The starting design is an 81-residue helical minibinder, modelled against a DUF642 domain-containing protein from Sphingomonas.

Target: MIRSIIAVGLAAIGLHAGTASAQNLVVNGSFETNTLGSGNYRDMLVGSSDLPGWTIIGPSGTHISQVDRNYAGNAGYTFPAQDGLLWVDLAGYSDNAADGVQQTVATMIGASYDFNFYLGNVSGGAFGTQSLVNVVLNGVSFSCVNTTQTQNLTWQPCGRSFVATSATTTFSISNGDPTSDYSSAIDNVVLQLSATQPGGVPEPATWASIIVGFGAMGGVLRRRKRDAMALA

Starting binder: LEAESDLSLDALRRARRASEDGDGDSPELKALERALAKQLAYGDTPDEAADRVERMTRQLGGNPSDEDLRFVREIARRVAA

The predicted pose of the binder on its target:
């Protein structure tokens, strides 16, 4: 009986190892978990839970905005999402706020990960000339800028790879131009295990052995808990 | 101790006072004008932009009077001009 459970655990772990390397660890990375109903945008207070999976950071009483791709103003601007229906404007309503979004995800110490998102810009009139964001990724700061001159929201990739240094990794993307930028559009945030790992040769057998050991201990503990309850 | 929001009812009323006194350099008035300019740039009408300010003020716990809302609409029209 215990041997059969261990054998099933081994098979399941083998399948997950291949699949896990392709999965996005960011919850709600494309900002699609909620809807706006009939509205074109929603303003979300810093500190609120209005954006599922995300912590909204910045000065108290300021906002970011979630925007529908079909929001088309009467000034000839269009705002297509990079992915799906919705995107986030980190400049929100309060253009001088360094507002942002933050998550903490589980990572494996020593494993390489790819962090990527899209940064959008519109320009002219009150939108200024660029979008600039500041990223904090695993304690390291960097910036991305999109200077594309356009009335039609246009996206550029931003990101980098990193090696995880703890069992959890925190990242944030924040509005970085508090004086002249009326939009810092973000969409499609992805953090995933890199296809290539540091140290040359991957150790899939080592990772599989750790996963199988944890699975086997979990199965054994569940059966021991049932047996202990019967003996009590 | 905590920084007050630029869109709180108290900030809005300080912006109105500054406007009445002719103080165009007031930080509260400049913050309101900037917020309205953003909405107008999206293509909102002045009334739609002012309505967004009202919703955000209420979301922060304010209960703006008709006079407060009339002021916001006046500034929205001024910024749009």
């Amino acid at each position: 009986m215990i041997r059969s459970i261990i054998a099933v655990g081994l098979a399941a772990i083998g399948l997950h190892a291949g699949t896990a390397s392709a999965q996005n660890l960011v919850v709600n990375g494309s900002f699609e978990t909620n809807t706006l109903g009939s509205g074109n945008y929603r303003d979300m207070l810093v500190g609120s839970s209005d954006l599922p999976g995300w912590t909204i950071i910045g000065p108290s009483g300021t906002h970011i905005s979630q925007v529908d791709r079909n929001y088309a103003g009467n000034a000839g601007y269009t705002f297509p999402a990079q992915d799906g229906l919705l995107w986030v404007d980190l400049a929100g309503y309060s253009d001088n706020a360094a507002d942002g979004v933050q998550q903490t995800v589980a990572t494996m110490i020593g494993a390489s990960y790819d962090f990527n998102f899209y940064l959008g810009n519109v320009s002219g009139g009150a939108f200024g000339t660029q979008s600039l964001v500041n990223v904090v990724l695993n304690g390291v700061s960097f910036s991305c800028v999109n200077t594309t001159q356009t009335q039609n929201l246009t996206w550029q990739p931003c990101g980098r790879s990193f090696v995880a240094t703890s069992a959890t990794t925190t990242f944030s993307i924040s509005n970085g131009d508090p004086t002249s930028d009326y939009s810092s559009a973000i969409d499609n945030v992805v953090l995933q295990l890199s296809a290539t790992q540091p140290g040359g040769v991957p150790e899939p057998a080592t990772w599989a052995s750790i996963i199988v050991g944890f699975g086997a201990m979990g199965g054994v503990l569940r059966r021991r808990k049932r047996d202990a309850m019967a003996l009590a | 101790l905590e920084a007050e929001s630029d869109l709180s009812l108290d900030a809005l009323r300080r912006a109105r006072r500054a406007s009445e006194d002719g103080d165009g350099d007031s930080p509260e008035l400049k913050a309101l004008e900037r917020a309205l300019a953003k909405q107008l740039a999206y293509g909102d009408t002045p009334d739609e932009a002012a309505d967004r300010v009202e919703r955000m003020t209420r979301q922060l716990g304010g209960n703006p009077s008709d006079e407060d809302l009339r002021f916001v609409r006046e500034i929205a029209r001024r910024v749009a001009a």

The binder sits on the target mainly through its second and third helices. On helix 2, Lys38 and Tyr42 both reach target Asp89, with Tyr42 among aromatic rings. Helix 3 lies across target Tyr41, Asp43 and Leu45. All structures and binding changes here are computed predictions, not measurements.

## Mutant 1: helix 2

Would Arg34→Leu/Ala41→Gly improve predicted binding? Arg34 rests against target Tyr182, and Ala41 against target Phe127.

Result: No, a large setback. No reliable pose emerges. Glycine removes a methyl group and may loosen the helix, though either mutation could be responsible.

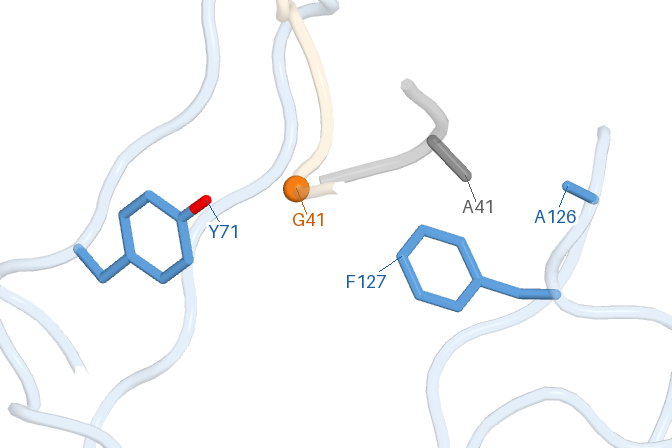
Ala41→Gly overlaid on the earlier pose near target Tyr71, Ala126 and Phe127, with the old side chain gray, the new orange and the target blue. Only one of the repeated predictions is pictured each time, with dashes for its possible hydrogen bonds; the text goes by what most predictions agree on, which may be fewer bonds.

## Mutant 2: the N-terminal loop and Gln39

What is the net predicted effect of Glu4→Gln/Asp6→Ala/Leu7→Asn/Gln39→Met? Leu7 and Gln39 lie against target Tyr93; the other two make no steady contact.

Result: A net gain, and this becomes the running best. Asn7 hydrogen-bonds to target His63 and Ser94, while Met39 packs against target Tyr41 and Tyr93. A polar group facing polar partners and a greasy chain against rings both plausibly help, but neither is tested alone.

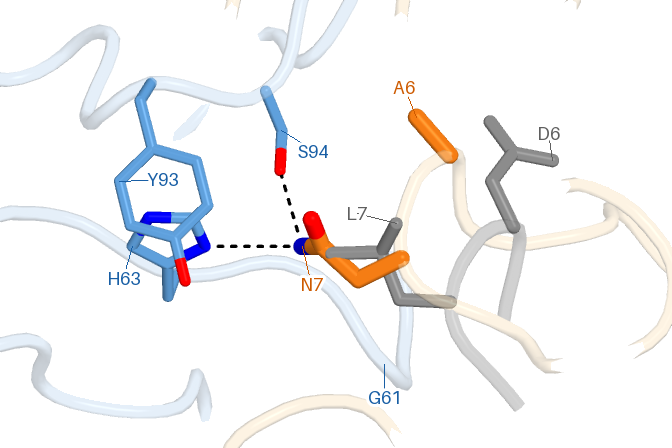
Leu7→Asn and Asp6→Ala near target Gly61, His63, Tyr93 and Ser94.

## Mutant 3: charges around helix 2

What does Ser5→Gly/Lys38→Glu/Tyr42→Arg/Asp44→Thr do to predicted affinity? Ser5 grazes target Gly61, and Asp44 hydrogen-bonds to target Tyr41. Lys38 forms a salt bridge with target Asp89, which Tyr42 hydrogen-bonds from a pocket including target Phe79, Trp87 and Phe127.

Result: Lowers it sharply, leaving no dependable pose. Glu38 would face a like charge, and Arg42 would bring charge into a largely hydrophobic pocket.

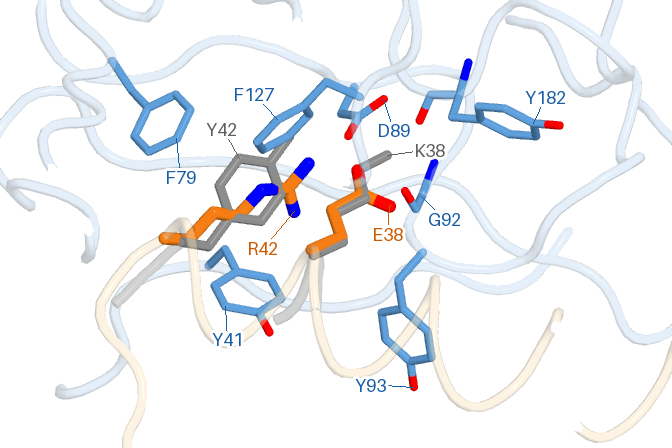
Tyr42→Arg and Lys38→Glu overlaid on the earlier pose near target Phe79, Asp89 and Phe127.

## Mutant 4: across the interface

Would Asn7→Asp/Tyr42→Leu/Asp44→Gly/Met56→Tyr bind better in the model? Asn7 bonds to target His63 and Ser94, Tyr42 fills its pocket, Asp44 holds target Tyr41, and Met56 touches target Asp43, Leu45 and His63.

Result: No, a major setback. The complex cannot be placed with confidence. Leucine lacks tyrosine's ring and hydroxyl, one possible cause among several.

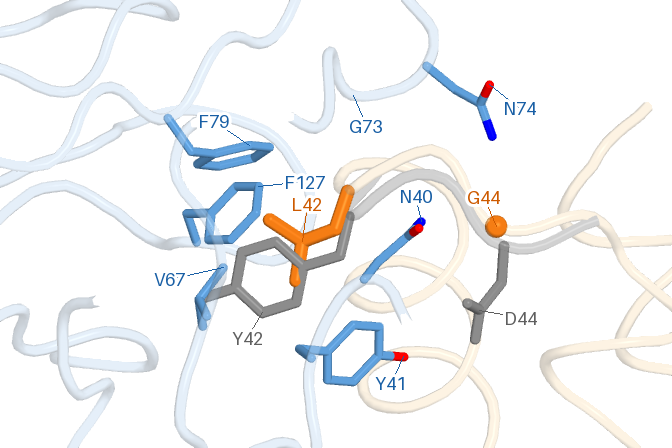
Tyr42→Leu and Asp44→Gly overlaid on the earlier pose near target Tyr41, Val67 and Phe79.

## Mutant 5: helix 2 and the following loop

What is the net effect on modelled binding of Arg34→His/Met39→Gln/Tyr42→Gly/Asp44→Lys? Arg34 pairs with target Asp95, Met39 and Asp44 both touch target Tyr41, and Tyr42 occupies the pocket.

Result: A heavy net loss, with no convincing pose. Gly42 would leave the pocket empty, probably compounded by reversing the charge at 44.

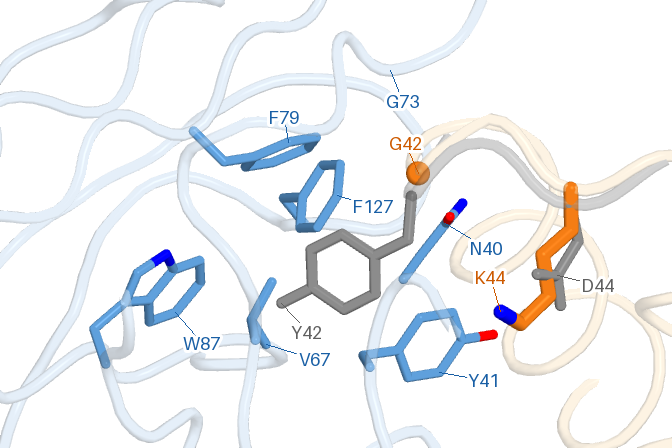
Tyr42→Gly and Asp44→Lys overlaid on the earlier pose near target Tyr41, Phe79 and Trp87.

## Mutant 6: the turn and its neighbors

What does Asn7→Gln/Tyr42→Val/Gly43→Leu/Arg52→Lys do to expected affinity? Asn7 and Tyr42 sit as before, Gly43 skims target residues 72–74, and Arg52 hydrogen-bonds to target Tyr41.

Result: Lowers it greatly, and the pose is uncertain. Valine is likely too short for the pocket, and leucine may crowd the turn after helix 2.

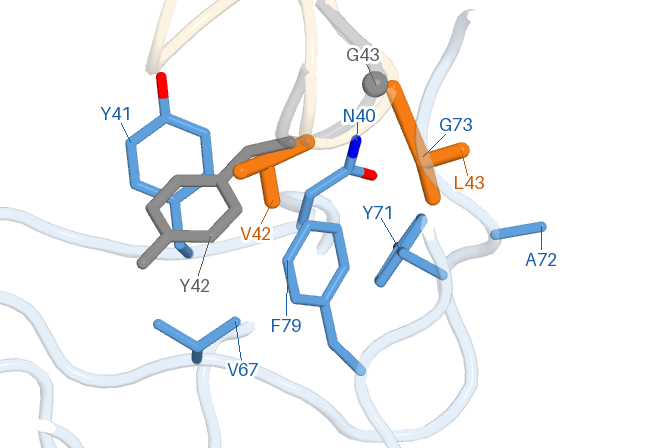
Tyr42→Val and Gly43→Leu overlaid on the earlier pose near target Tyr71, Ala72, Gly73 and Phe79.

## Mutant 7: three helices

Would switching to Leu36→Phe/Gln59→Arg/Arg70→Glu improve predicted binding? Only Gln59 has a steady target contact, with Leu45.

Result: Yes, an improvement, and all three mutations carry forward. Arg59 still touches target Leu45, and adds a salt bridge to target Asp50 and a hydrogen bond to the backbone of target Asp43. Its length and charge seem to suit this acidic patch, although Phe36 and Glu70 could contribute indirectly.

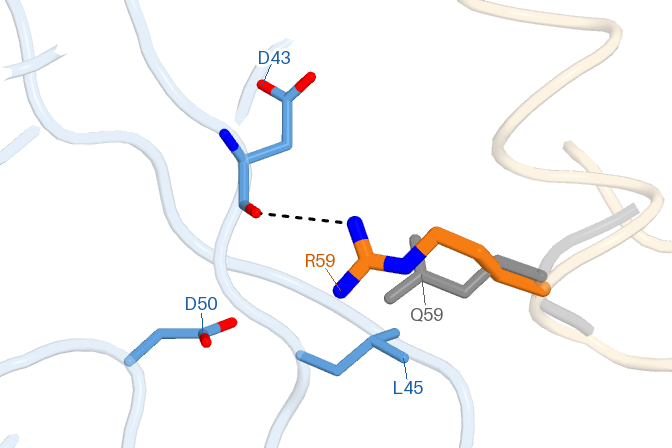
Gln59→Arg beside target Asp43, Leu45 and Asp50.

## Mutant 8: positions 6 and 42

What is the net predicted effect of Ala6→Leu/Tyr42→Trp? Ala6's backbone bonds to target Asp95, and Tyr42's hydroxyl to target Asp89.

Result: A net loss. Leu6 now leans on target Ser94. Trp42 packs widely, including against target Tyr71, Phe79 and Phe127, but both hydrogen bonds disappear. Extra bulk apparently does not make up for them.

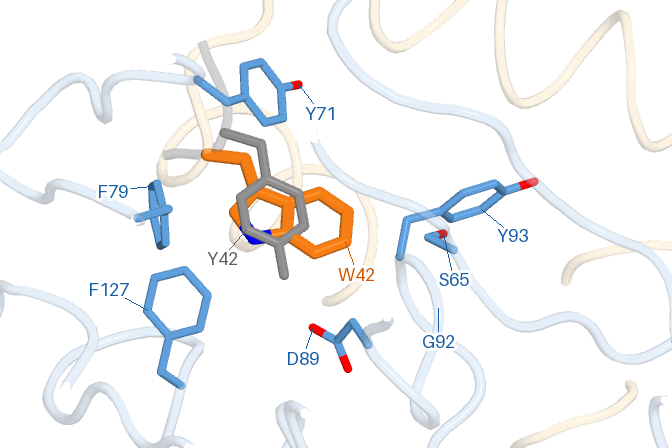
Tyr42→Trp among target Tyr71, Phe79, Asp89 and Phe127.

## Mutant 9: the turn and helix 3

What does Ala41→Met/Gly43→Asp/Arg59→Phe do to computed affinity? Ala41 nestles against target Tyr77 and Phe127, Gly43's backbone bonds to target Tyr71, and Arg59 pairs with target Asp50.

Result: Lowers it steeply; no trustworthy pose remains. Phenylalanine cannot form the salt bridge, and larger residues may crowd the turn.

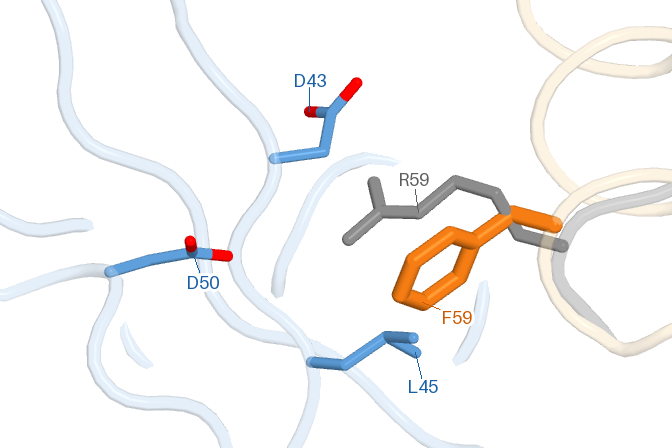
Arg59→Phe overlaid on the earlier pose beside target Asp43, Leu45 and Asp50.

## Mutant 10: positions 42 and 60

Would Tyr42→Phe/Leu60→Gln improve on the running best in the model? Tyr42 bonds to target Asp89, while Leu60 covers target Leu45 and Gly61.

Result: No, a large setback. Phe42 keeps the aromatic packing but loses that bond. Gln60 keeps its neighbors and adds a bond to the backbone of target Gly61. The missing hydroxyl fits the other losses at 42, but Gln60 may share the blame.

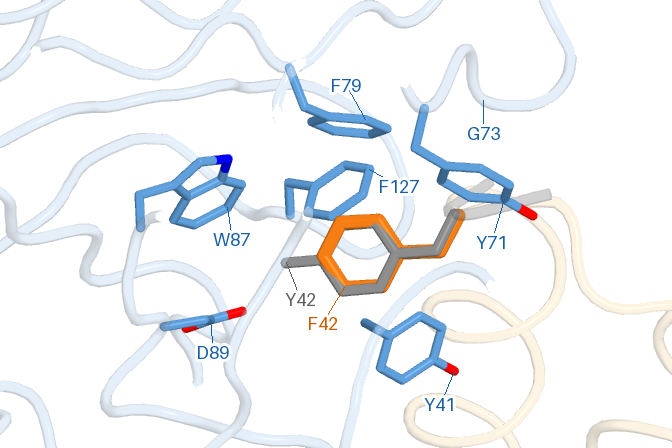
Tyr42→Phe near target Phe79, Trp87, Asp89 and Phe127.

## Mutant 11: positions 6 and 34

What is the net effect on predicted binding of Ala6→Arg/Arg34→Asp? Ala6 has its backbone bond to target Asp95, and Arg34 lies on target Tyr182.

Result: A net loss. Arg6 bonds to the backbone of target Ser94 instead, and Asp34 hardly reaches target Tyr182. As with Leu6, the bond to target Asp95 goes, hinting that a small residue fits better.

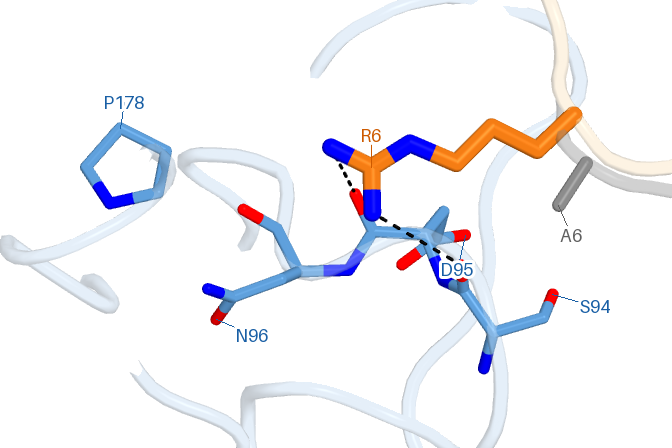
Ala6→Arg near target Ser94, Asp95 and Asn96.

## Mutant 12: along helix 2

What does Arg34→Val/Ala35→His/Ala41→Trp do to modelled affinity? Arg34 touches target Tyr182, Ala35 target Ser94, and Ala41 target Tyr77 and Phe127.

Result: Lowers it substantially. Val34 and Trp41 keep those partners, and His35 gains a bond to the backbone of target Asp95. However, Asn7 loses its bonds to target Tyr93 and Ser94, perhaps displaced by the histidine.

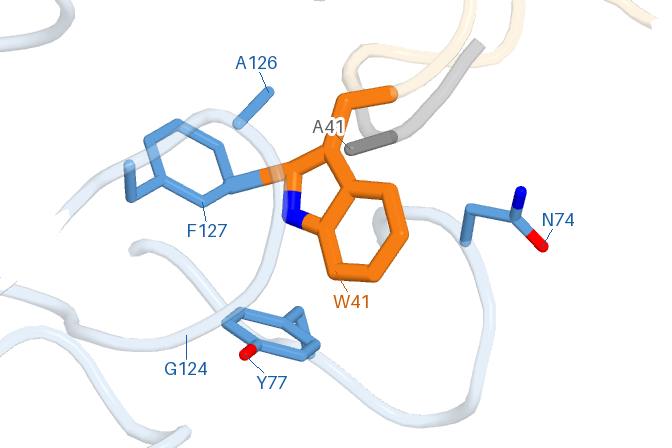
Ala41→Trp near target Asn74, Tyr77 and Phe127.

## Mutant 13: Asn7 and helix 3

Would Asn7→Glu/Met56→Ile/Arg59→His strengthen predicted binding? Asn7 bonds to target Tyr93 and Ser94, Met56 touches target Leu45, His63 and Tyr93, and Arg59 pairs with target Asp50.

Result: No, a severe setback. Glu7 bonds only to target His63, Ile56 loses target Leu45 and His63, and His59 retains just the contact with target Leu45. These combined losses likely explain the drop.

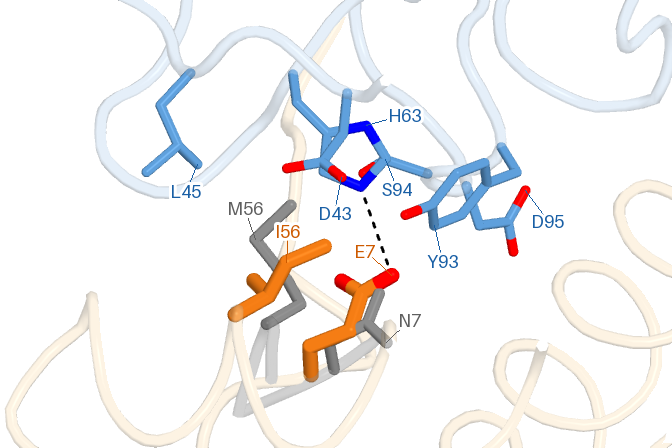
Met56→Ile and Asn7→Glu near target Leu45, His63, Tyr93 and Ser94.

## Mutant 14: larger side chains

What is the net computed effect of Asn7→Tyr/Gly43→Tyr/Val53→Met/Arg59→Trp? Asn7, Gly43 and Arg59 hydrogen-bond to target Ser94, Tyr71 and Asp43 respectively; Val53 brushes target Tyr93.

Result: A large net loss, without a credible pose. The rings may crowd these sites, and tryptophan cannot supply arginine's charge.

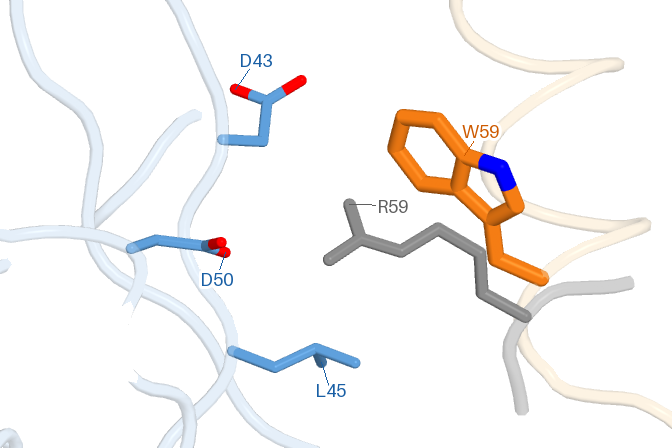
Arg59→Trp overlaid on the earlier pose beside target Asp43, Leu45 and Asp50.

## Mutant 15: helix 1

What does Ser19→Tyr/Glu20→Arg do to predicted affinity? Neither original residue steadily touches the target.

Result: Raises it, and both mutations are kept. The new side chains also stay clear of the target. Elsewhere, Asp44 and Arg52 gain hydrogen bonds to target Asn40, and Tyr42 a backbone bond to target Gly73. The contacts do not explain how these distant mutations bring that about.

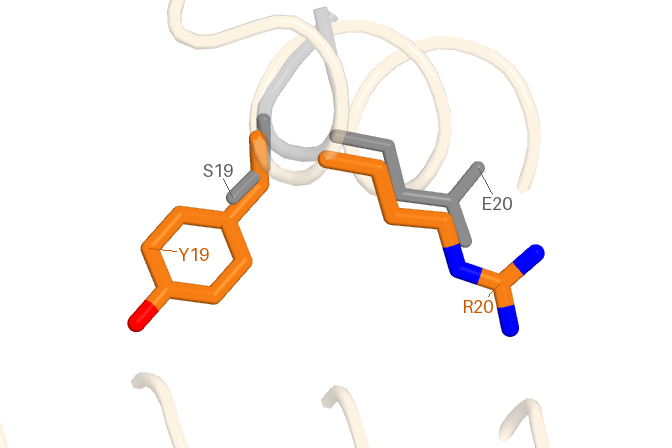
Ser19→Tyr and Glu20→Arg, with no target residue close enough to draw.

## What the target wants

The best design combines mutants 2, 7 and 15. It has a confidently modelled interface and is predicted to bind far better than the start.

Final binder: LEAQSANSLDALRRARRAYRDGDGDSPELKALERAFAKMLAYGDTPDEAADRVERMTRRLGGNPSDEDLEFVREIARRVAA

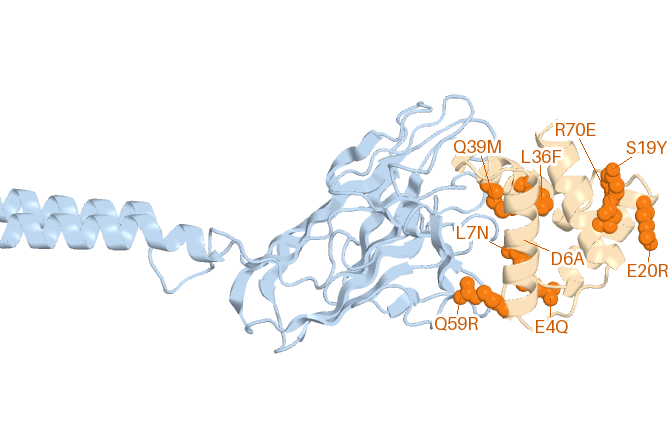
The final complex, with the target pale blue, the binder pale orange and side chains that differ from the start as orange spheres.

Mutations always came in groups, so single-position preferences are inferences. The predictions favor tyrosine at binder position 42, with its ring in the aromatic pocket and its hydroxyl on target Asp89, alongside the positive charge of Lys38. They favor small residues at 6, 35 and 41, glycine at 43, and asparagine at 7 to bond with target Tyr93 and Ser94.

Elsewhere on the binder, they favor Asp44 and Arg52 as polar partners for target Asn40 and Tyr41, and Arg59 for target Asp50. Arg34, Met39, Met56 and Leu60 supply the surrounding packing. The changes to avoid are replacing Tyr42, even with another aromatic, removing the positive charge at 38 or 59, and adding bulk around the turn or at positions 6 and 7.